The target is a type III secretion system (T3SS) SseB-like protein from Promicromonospora.

Target sequence: MTASSEIIPDHPLVDDAALLALAELLHGGIRPRRRTLWFVLLDGERRPLPVVVPVDLVPELPDPLGVDNLGRSWHQILRGEPGASVVLMLERPGPGDPSFEDRAWHAALRSAAAEQGLTVAAFFLATADGVAALAPEEAPAPDDARAADGAAPGPVTGVRPRWPRAVPTRRR

Starting binder: MILFAVPLRTPAGRVRIEVSPFGPDILEITIDIRRRPGRRRPPGRVRVYYRPKAHARFPRRRLVRLIRALLEL

Backbone model:
């Protein structure tokens, strides 16, 4: 098998499709048997640093000290890299519907990155159902707040980006 | 195959670092931390996949800094 050299891309990951393709490559299409947090650091040109880091056997809920240490690690490694970012993937057993614990990890990791001035390029959830981006929350889009006051016509050409279907579709 | 392994003692406990090939141009660095009594659950194992030929973009001092930081998780 020749796929081993492909897990560390050497080209910029410029859009959501490229980020998802990386996450799917790291996941490998295998049903996860353990809880692993993967991270990949991107420089200011969206090019991965030549490292990929799975942290095996992370707890179900984020440990505040561990998450804080991880955020500081990212800062130390990326020192001197303006515009840097991180790609995150939480890989765990079970179904793909996001759990309370998944959302807690997502929120804690975004907070830790923000404290260090680091952008989270994407957060993926990898489960028995595959890989999907996890939206930060189920809160309504900010455009609803702006549009509600003026009833302005929506731009026909302005298509909002859509997250993959890991975010539950509301029926209401 | 393990190319080399280094045992360490750290505040997190006893640590073993192993370096192995992962394909033709990637190294797998495995960091196993044995739990210390009285500590909360540390991560059981951290792995680093590293491409050495990209040295100009990621010198050895950055790799060492990454590994040291991962020992504190």
């Amino acid at each position: 098998m020749t796929a081993s050299s492909e897990i560390i891309p050497d080209h910029p990951l410029v859009d959501d499709a490229a980020l998802l393709a990386l996450a799917e490559l790291l996941h490998g299409g295998i049903r996860p048997r353990r809880r692993t947090l993967w991270f990949v650091l991107l420089d200011g040109e969206r090019r991965p640093l030549p490292v990929v880091v799975p942290v095996d056997l992370v707890p179900e809920l984020p440990d505040p000290l561990g998450v804080d240490n991880l955020g500081r690690s990212w800062h130390q490694i990326l020192r001197g890299e303006p515009g840097a970012s991180v790609v995150l993937m939480l890989e765990r057993p079970g179904p793909g519907d996001p759990s309370f614990e998944d959302r807690a990890w997502h929120a804690a990791l975004r907070s830790a990155a923000a404290e260090q001035g680091l952008t989270v390029a994407a957060f993926f959830l990898a489960t028995a159902d595959g890989v999907a981006a996890l939206a930060p929350e189920e809160a309504p889009a900010p455009d609803d707040a702006r549009a509600a006051d003026g009833a302005a016509p929506g731009p026909v050409t302005g298509v909002r980006p859509r997250w993959p279907r890991a975010v539950p579709t509301r029926r209401r | 195959m393990i190319l080399f392994a280094v045992p360490l003692r750290t505040p997190a406990g006893r640590v073993r670092i192993e370096v192995s090939p992962f394909g033709p141009d990637i190294l797998e660095i495995t960091i196993d931390i044995r739990r210390r009594p009285g500590r909360r659950r540390p991560p059981g194992r951290v792995r680093v996949y590293y491409r050495p030929k990209a040295h100009a973009r990621f010198p050895r001092r950055r790799l060492v800094r990454l590994i040291r930081a991962l020992l504190e998780l």

All structures here are computed rather than measured, as is every verdict on whether binding strengthens, weakens or holds.

Problem: In the binder's helix, A69 rests against target S73, while I67 has no lasting contact with the target. What does I67V/A69L do?

Solution: Predicted affinity rises, and this variant becomes the baseline. Binder L69 keeps target S73 and also reaches Q76 and I77. The longer nonpolar side chain probably covers more of the target's helix, though the two mutations are not tested separately.

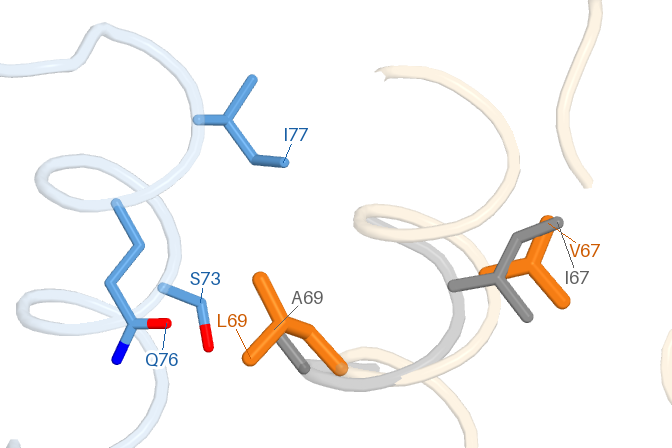
Binder A69L and I67V with target S73, Q76 and I77, showing old side chains in gray, new ones in orange and target residues in blue. Here and below, any dashes link polar atoms that lie close in one sampled model; the text follows the consensus of the predictions, so the two can differ.

Problem: On the binder's fourth strand, Y49 pairs its backbone with target V52 and touches I7 and P54. Binder loop residue F58 lies against target L49, P50, V51 and I77. In the binder's helix, R62 grazes the target and L69 meets target S73, Q76 and I77. How does Y49I/F58Y/R62K/L69M fare?

Solution: It is predicted to diminish binding greatly, so the baseline stays. Binder I49 trades target I7 for W38 and V52, K62 remains marginal, and both Y58 and M69 lose target I77. Thinner nonpolar packing around I77 may be part of the cost.

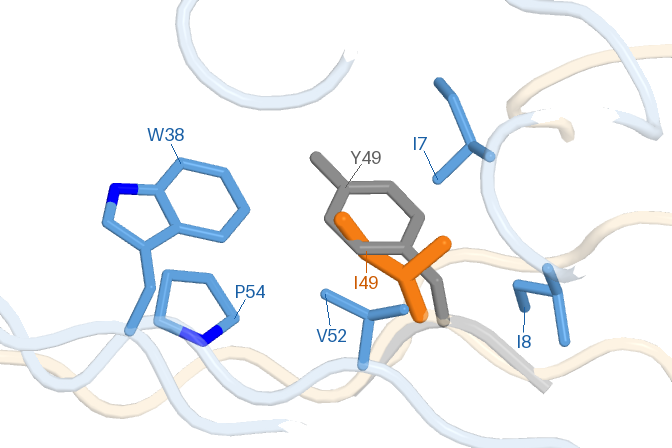
Binder Y49I with target I7, W38, V52 and P54.

Problem: Binder strand residue R47 pairs with target P54 and forms a salt bridge to D56. Binder R51 hydrogen-bonds to the backbone of target S5, I8 and P50. What follows from R47W/R51N?

Solution: Predicted affinity falls sharply, and the pair is dropped. The binder can no longer be placed reliably on the target. Plausibly, tryptophan cannot replace the salt bridge, and asparagine lacks arginine's reach.

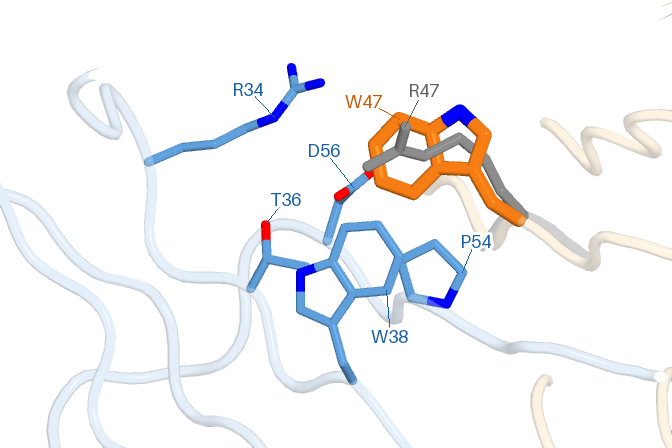
Binder R47W, overlaid on the baseline pose, with target W38, P54 and D56.

Problem: Binder Y50, on the strand, touches target V51. Binder R65, on the helix, hydrogen-bonds to target Q76 and leans on I77. What comes of Y50W/R65A?

Solution: This step is expected to hurt and is not kept. Binder W50 still touches target V51, but A65 makes no stable contact. The binder shifts, its V48 and L66 leaving target V51 and its L69 leaving target I77. Alanine may be too short to brace the helix.

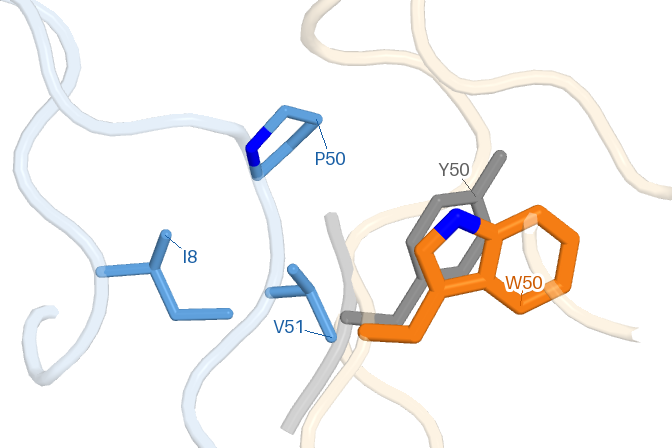
Binder Y50W with target I8, P50 and V51.

Problem: Binder helix residue L70 sits against target F39 and V53. Binder Y49 covers target I7 and P54, F58 covers target L49 to V51 and I77, and R62 is at the margin. What about Y49L/F58L/R62I/L70V?

Solution: A large fall in predicted affinity leaves the baseline in place. Binder I62 gains target I77, but binder L49 loses target P54, L58 only brushes target V51, and V70 drops out of contact. The smaller side chains probably underfill the nonpolar interface.

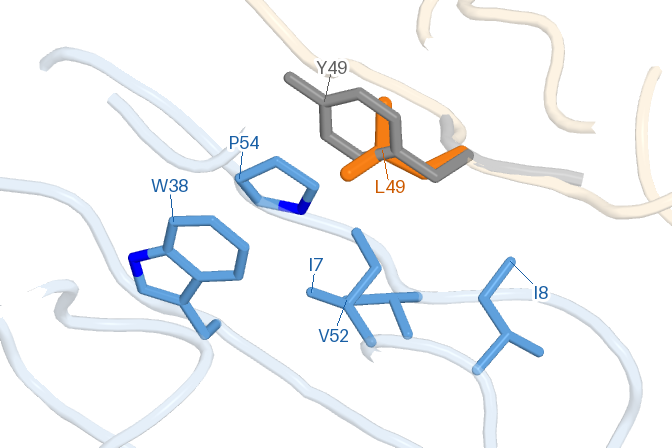
Binder Y49L with target I7, V52 and P54.

Problem: On the binder's second strand, F22 touches target I7, while binder R47 holds target P54 and D56. What is the effect of F22V/R47P?

Solution: It is expected to hurt badly and is discarded. No trustworthy complex emerges. Proline has neither a charge nor a backbone NH, so it could disrupt both the salt bridge and the strand pairing.

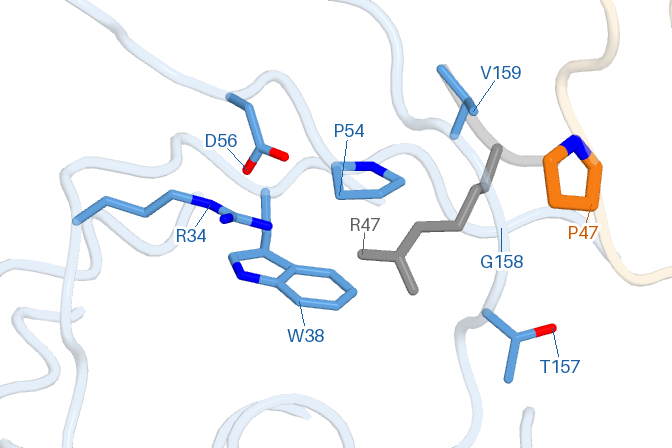
Binder R47P with target W38, P54 and D56.

Problem: Binder R47 bridges to target D56, and binder F58 nestles among target L49, P50, V51 and I77. Where does R47G/F58I lead?

Solution: Predicted affinity falls far below the baseline, which stands. The binding mode is too uncertain to yield contacts. Glycine may loosen the strand as well as removing the charge, and isoleucine may fit poorly where a flat ring lay.

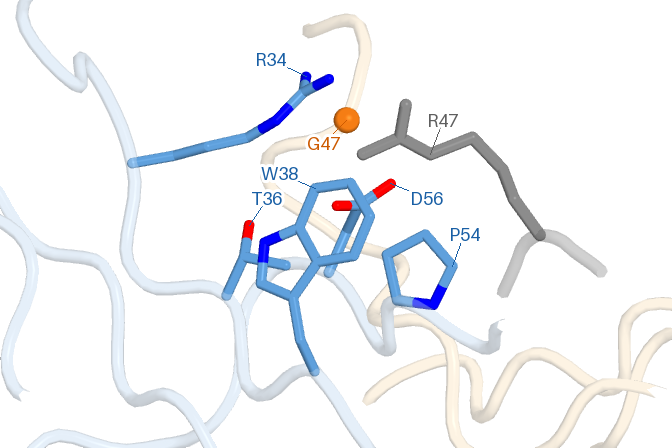
Binder R47G, overlaid on the baseline pose, with target W38, P54 and D56.

Problem: Binder Y49 lies on target I7 and P54, and binder F58 spans target L49 to V51 and I77. What happens with Y49T/F58Y?

Solution: The pair is predicted to diminish binding severely and is set aside. With no dependable placement, the reason is a guess: threonine offers less surface, and tyrosine may push a hydroxyl into a nonpolar site.

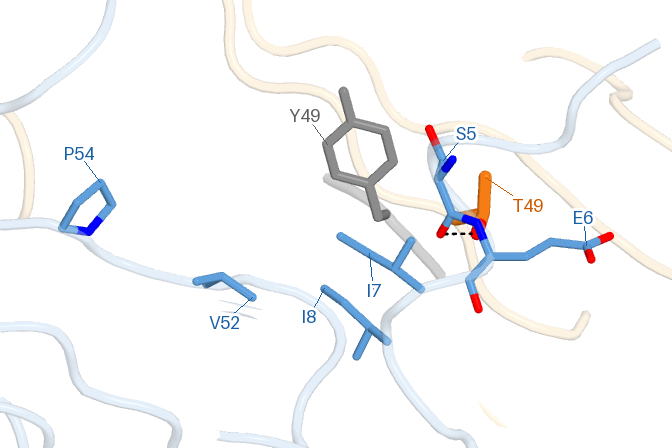
Binder Y49T with target I7, V52 and P54.

Problem: Binder R51 bonds to the backbone of target S5, I8 and P50, and binder helix residue L66 presses on target V51 and I77. How does R51H/L66K compare?

Solution: Predicted affinity drops steeply, so neither mutation is kept. The model settles on no clear arrangement. Burying lysine's charge against valine and isoleucine is probably costly, and histidine may not reproduce arginine's hydrogen bonds.

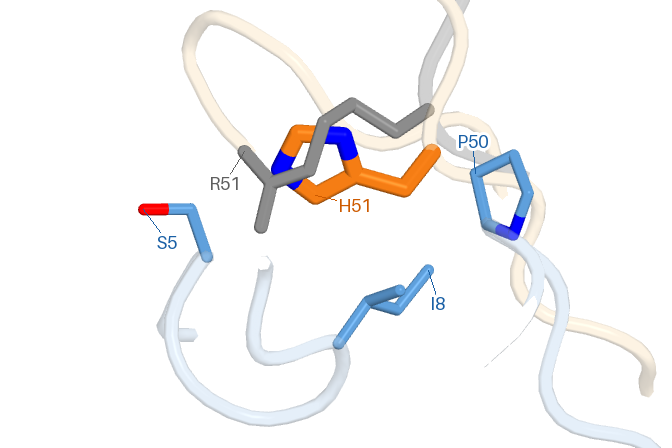
Binder R51H, overlaid on the baseline pose, with target S5, I8 and P50.

Problem: Neither G44, at the start of the binder's fourth strand, nor K53, in the following loop, consistently touches the target. What does G44L/K53D bring?

Solution: It is predicted to boost binding and becomes the baseline. Binder L44 now meets target V55 and V58, and binder R41 gains a salt bridge to target D63 and contact with L65, although binder L70 loses target V53. Binder D53 makes no lasting contact. Extended nonpolar packing is the likelier explanation, but the charge reversal could contribute.

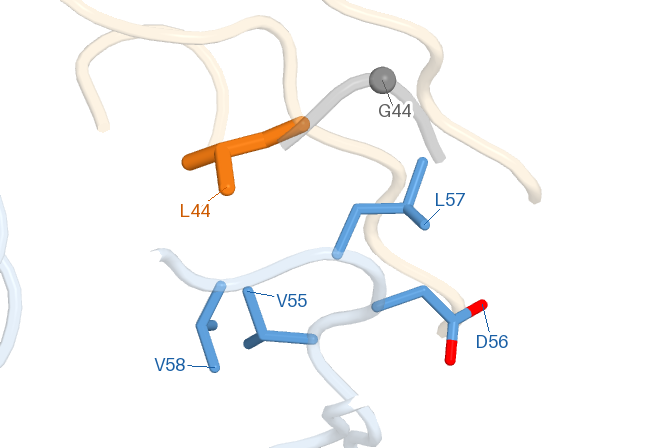
Binder G44L with target V55, D56, L57 and V58.

Problem: Binder Y50 touches target V51, loop residue A54 touches target P50, and helix residue E72 hydrogen-bonds through its backbone to target N69. I31, on the binder's third strand, has no regular target partner. What results from I31L/Y50W/A54L/E72N?

Solution: Predicted affinity rises, and all four mutations carry forward. Binder L54 touches target D10 as well as P50, and binder R57 gains a salt bridge to that D10, while binder F22 and Y49 let go of target I7. Contacts at the other three mutated sites are unchanged, so better filling by leucine 54 is a plausible but unproven cause. Y50W is tolerated here, which points toward R65A in the earlier loss.

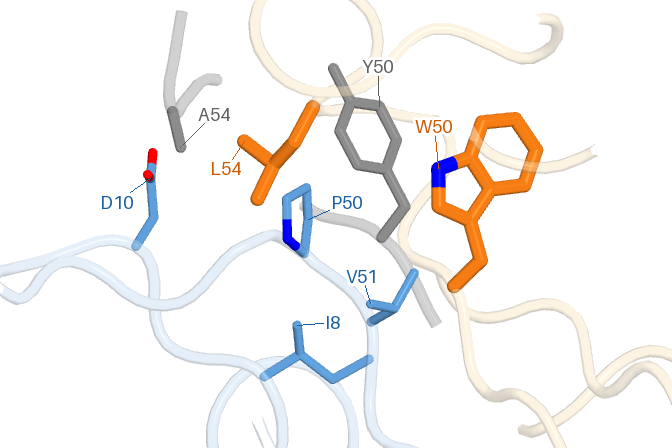
Binder Y50W and A54L with target I8, D10, P50 and V51.

Problem: Binder loop residue P43 skims target L57. Binder Y49 pairs with target V52 and now lies against P54 and W163. What does P43L/Y49F change?

Solution: The step is expected to hurt, and the baseline remains. Binder L43 engages target L57, and F49 touches target I7, W38, V52 and P54 but not W163. Elsewhere, binder R41 loses target D63 and L65, and binder D25 loses its hydrogen bond to target S4. These losses may outweigh the added packing.

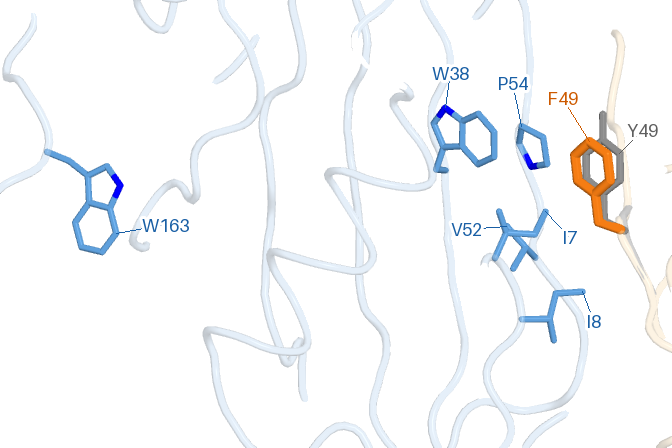
Binder Y49F with target I7, W38, V52, P54 and W163.

Problem: Binder R62 now forms a salt bridge with target E81 and bonds to the backbone of I77. Binder loop residue P52 has no stable target contact. How does P52A/R62L turn out?

Solution: Predicted affinity is about level, and the baseline is retained. Binder A52 stays uninvolved, while L62 rests on target I77. Nonpolar contact may offset the lost polar bonds, or those bonds may be worth little.

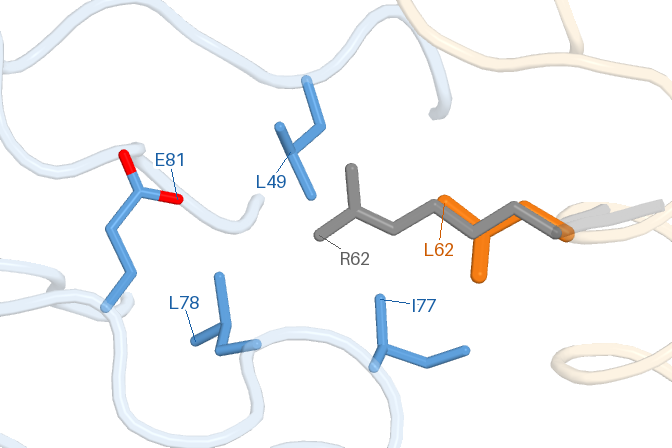
Binder R62L with target L49, I77, L78 and E81.

Problem: Binder R65 bonds to target Q76 and touches I77, close to the like charge of target R79. Binder P52 still lacks a partner. What does P52A/R65E do?

Solution: Binding is predicted to hold roughly steady, and the pair is not adopted. Binder A52 adds no contact, and E65 loses the hydrogen bond but keeps target I77. Taken with R65A, this suggests that reach matters more here than charge.

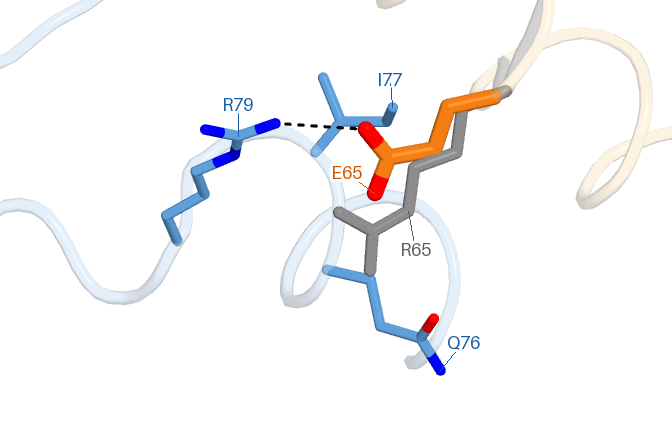
Binder R65E with target Q76, I77 and R79.

Problem: Binder F22 now touches target W163, and binder R62 bonds to target I77 and E81. What follows from F22Y/R62K?

Solution: Predicted affinity hardly moves, so the baseline stays. Binder Y22 only grazes target S4 and I7, and K62 only grazes target I77. Giving up the old contacts so cheaply suggests that both positions are peripheral.

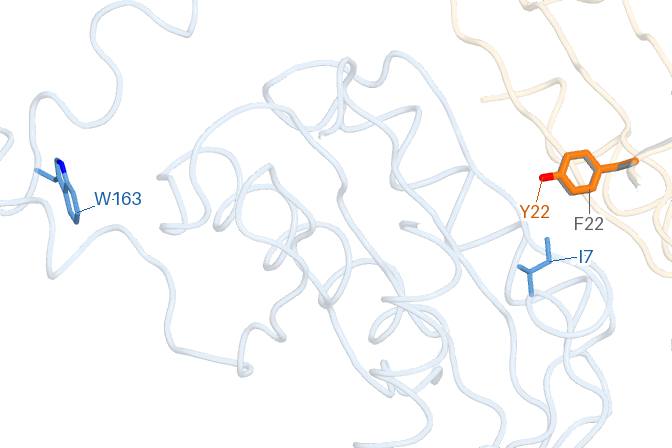
Binder F22Y with target I7 and W163.

Problem: Binder R47 holds target P54 and D56, Y49 meets target V52, P54 and W163, and binder L70 touches target F39. E28, on the binder's third strand, has no persistent contact. What comes of E28Y/R47F/Y49I/L70A?

Solution: The set is expected to hurt greatly and is rejected. No reliable bound structure is found. Losing the salt bridge and shrinking two packing residues may all contribute.

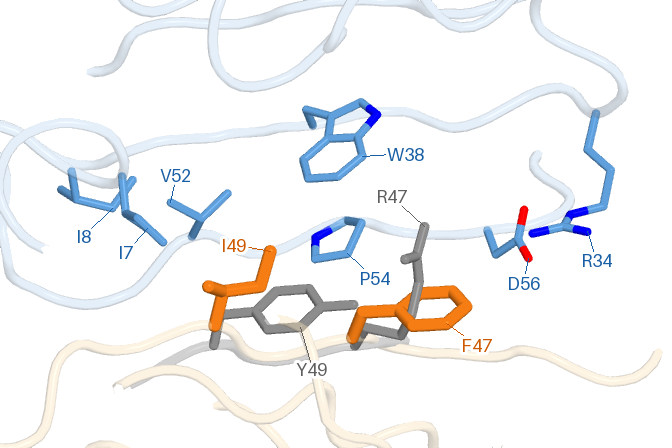
Binder R47F and Y49I with target W38, V52, P54 and D56.

Problem: Binder loop residue D25 bonds to target S4, strand residue V48 sits on target V51 and V53, loop residue R57 bridges to target D10 and D43, and helix residue L69 covers target S73, Q76 and I77. How does D25L/V48R/R57K/L69K fare?

Solution: Predicted affinity plunges, and the baseline stands. The binder's position is unresolved, but charges at its positions 48 and 69 would face largely nonpolar surface, a likely penalty.

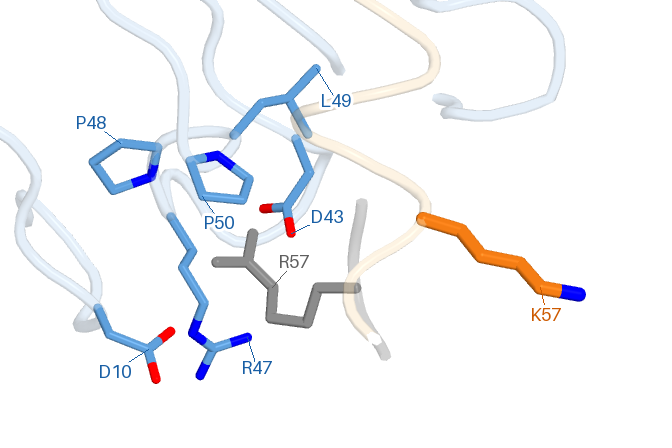
Binder R57K, overlaid on the baseline pose, with target D10, D43, R47 and P48.

The best design carries I31L/G44L/Y50W/K53D/A54L/I67V/A69L/E72N. Its interface is modelled with confidence, and its predicted binding is far better than that of the start.

Final binder: MILFAVPLRTPAGRVRIEVSPFGPDILEITLDIRRRPGRRRPPLRVRVYWRPDLHARFPRRRLVRLVRLLLNL

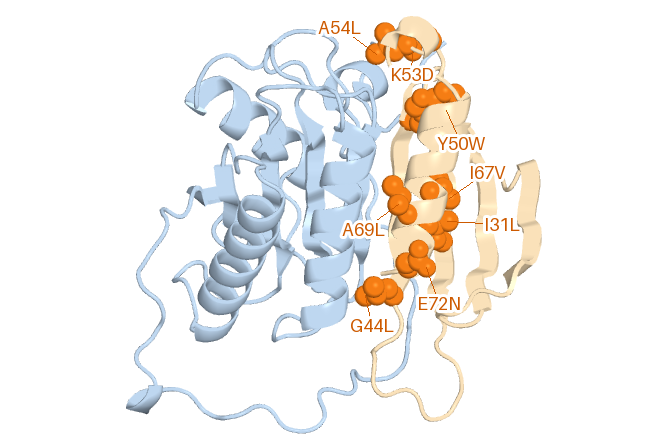
The final complex, with the target pale blue, the binder pale orange and side chains that differ from the start as orange spheres.

The predictions favor a binder strand whose positions 45, 47, 49 and 51 pair backbone to backbone with target D56, P54, V52 and P50. They favor keeping binder R47 facing target D56, Y49 over target P54, and R51 near target I8. Every step altering one of these three lowers predicted affinity, though always alongside other mutations. Binder R41 and R57 add modelled salt bridges to the target's flanking aspartates.

Nonpolar side chains are preferred over the target's hydrophobic face: binder L44 on target V55 and V58, V48 on target V51 and V53, L54 on target P50, F58 and L66 on target V51 and I77, L69 on target I77, and binder L70 on target F39. Binder positions 22 and 62 look more forgiving, and 65 appears to accept either charge if it reaches target I77. The predictions argue against proline or glycine in the middle of the pairing strand, smaller or more polar replacements for binder F58, and charges at binder positions 48, 66 and 69.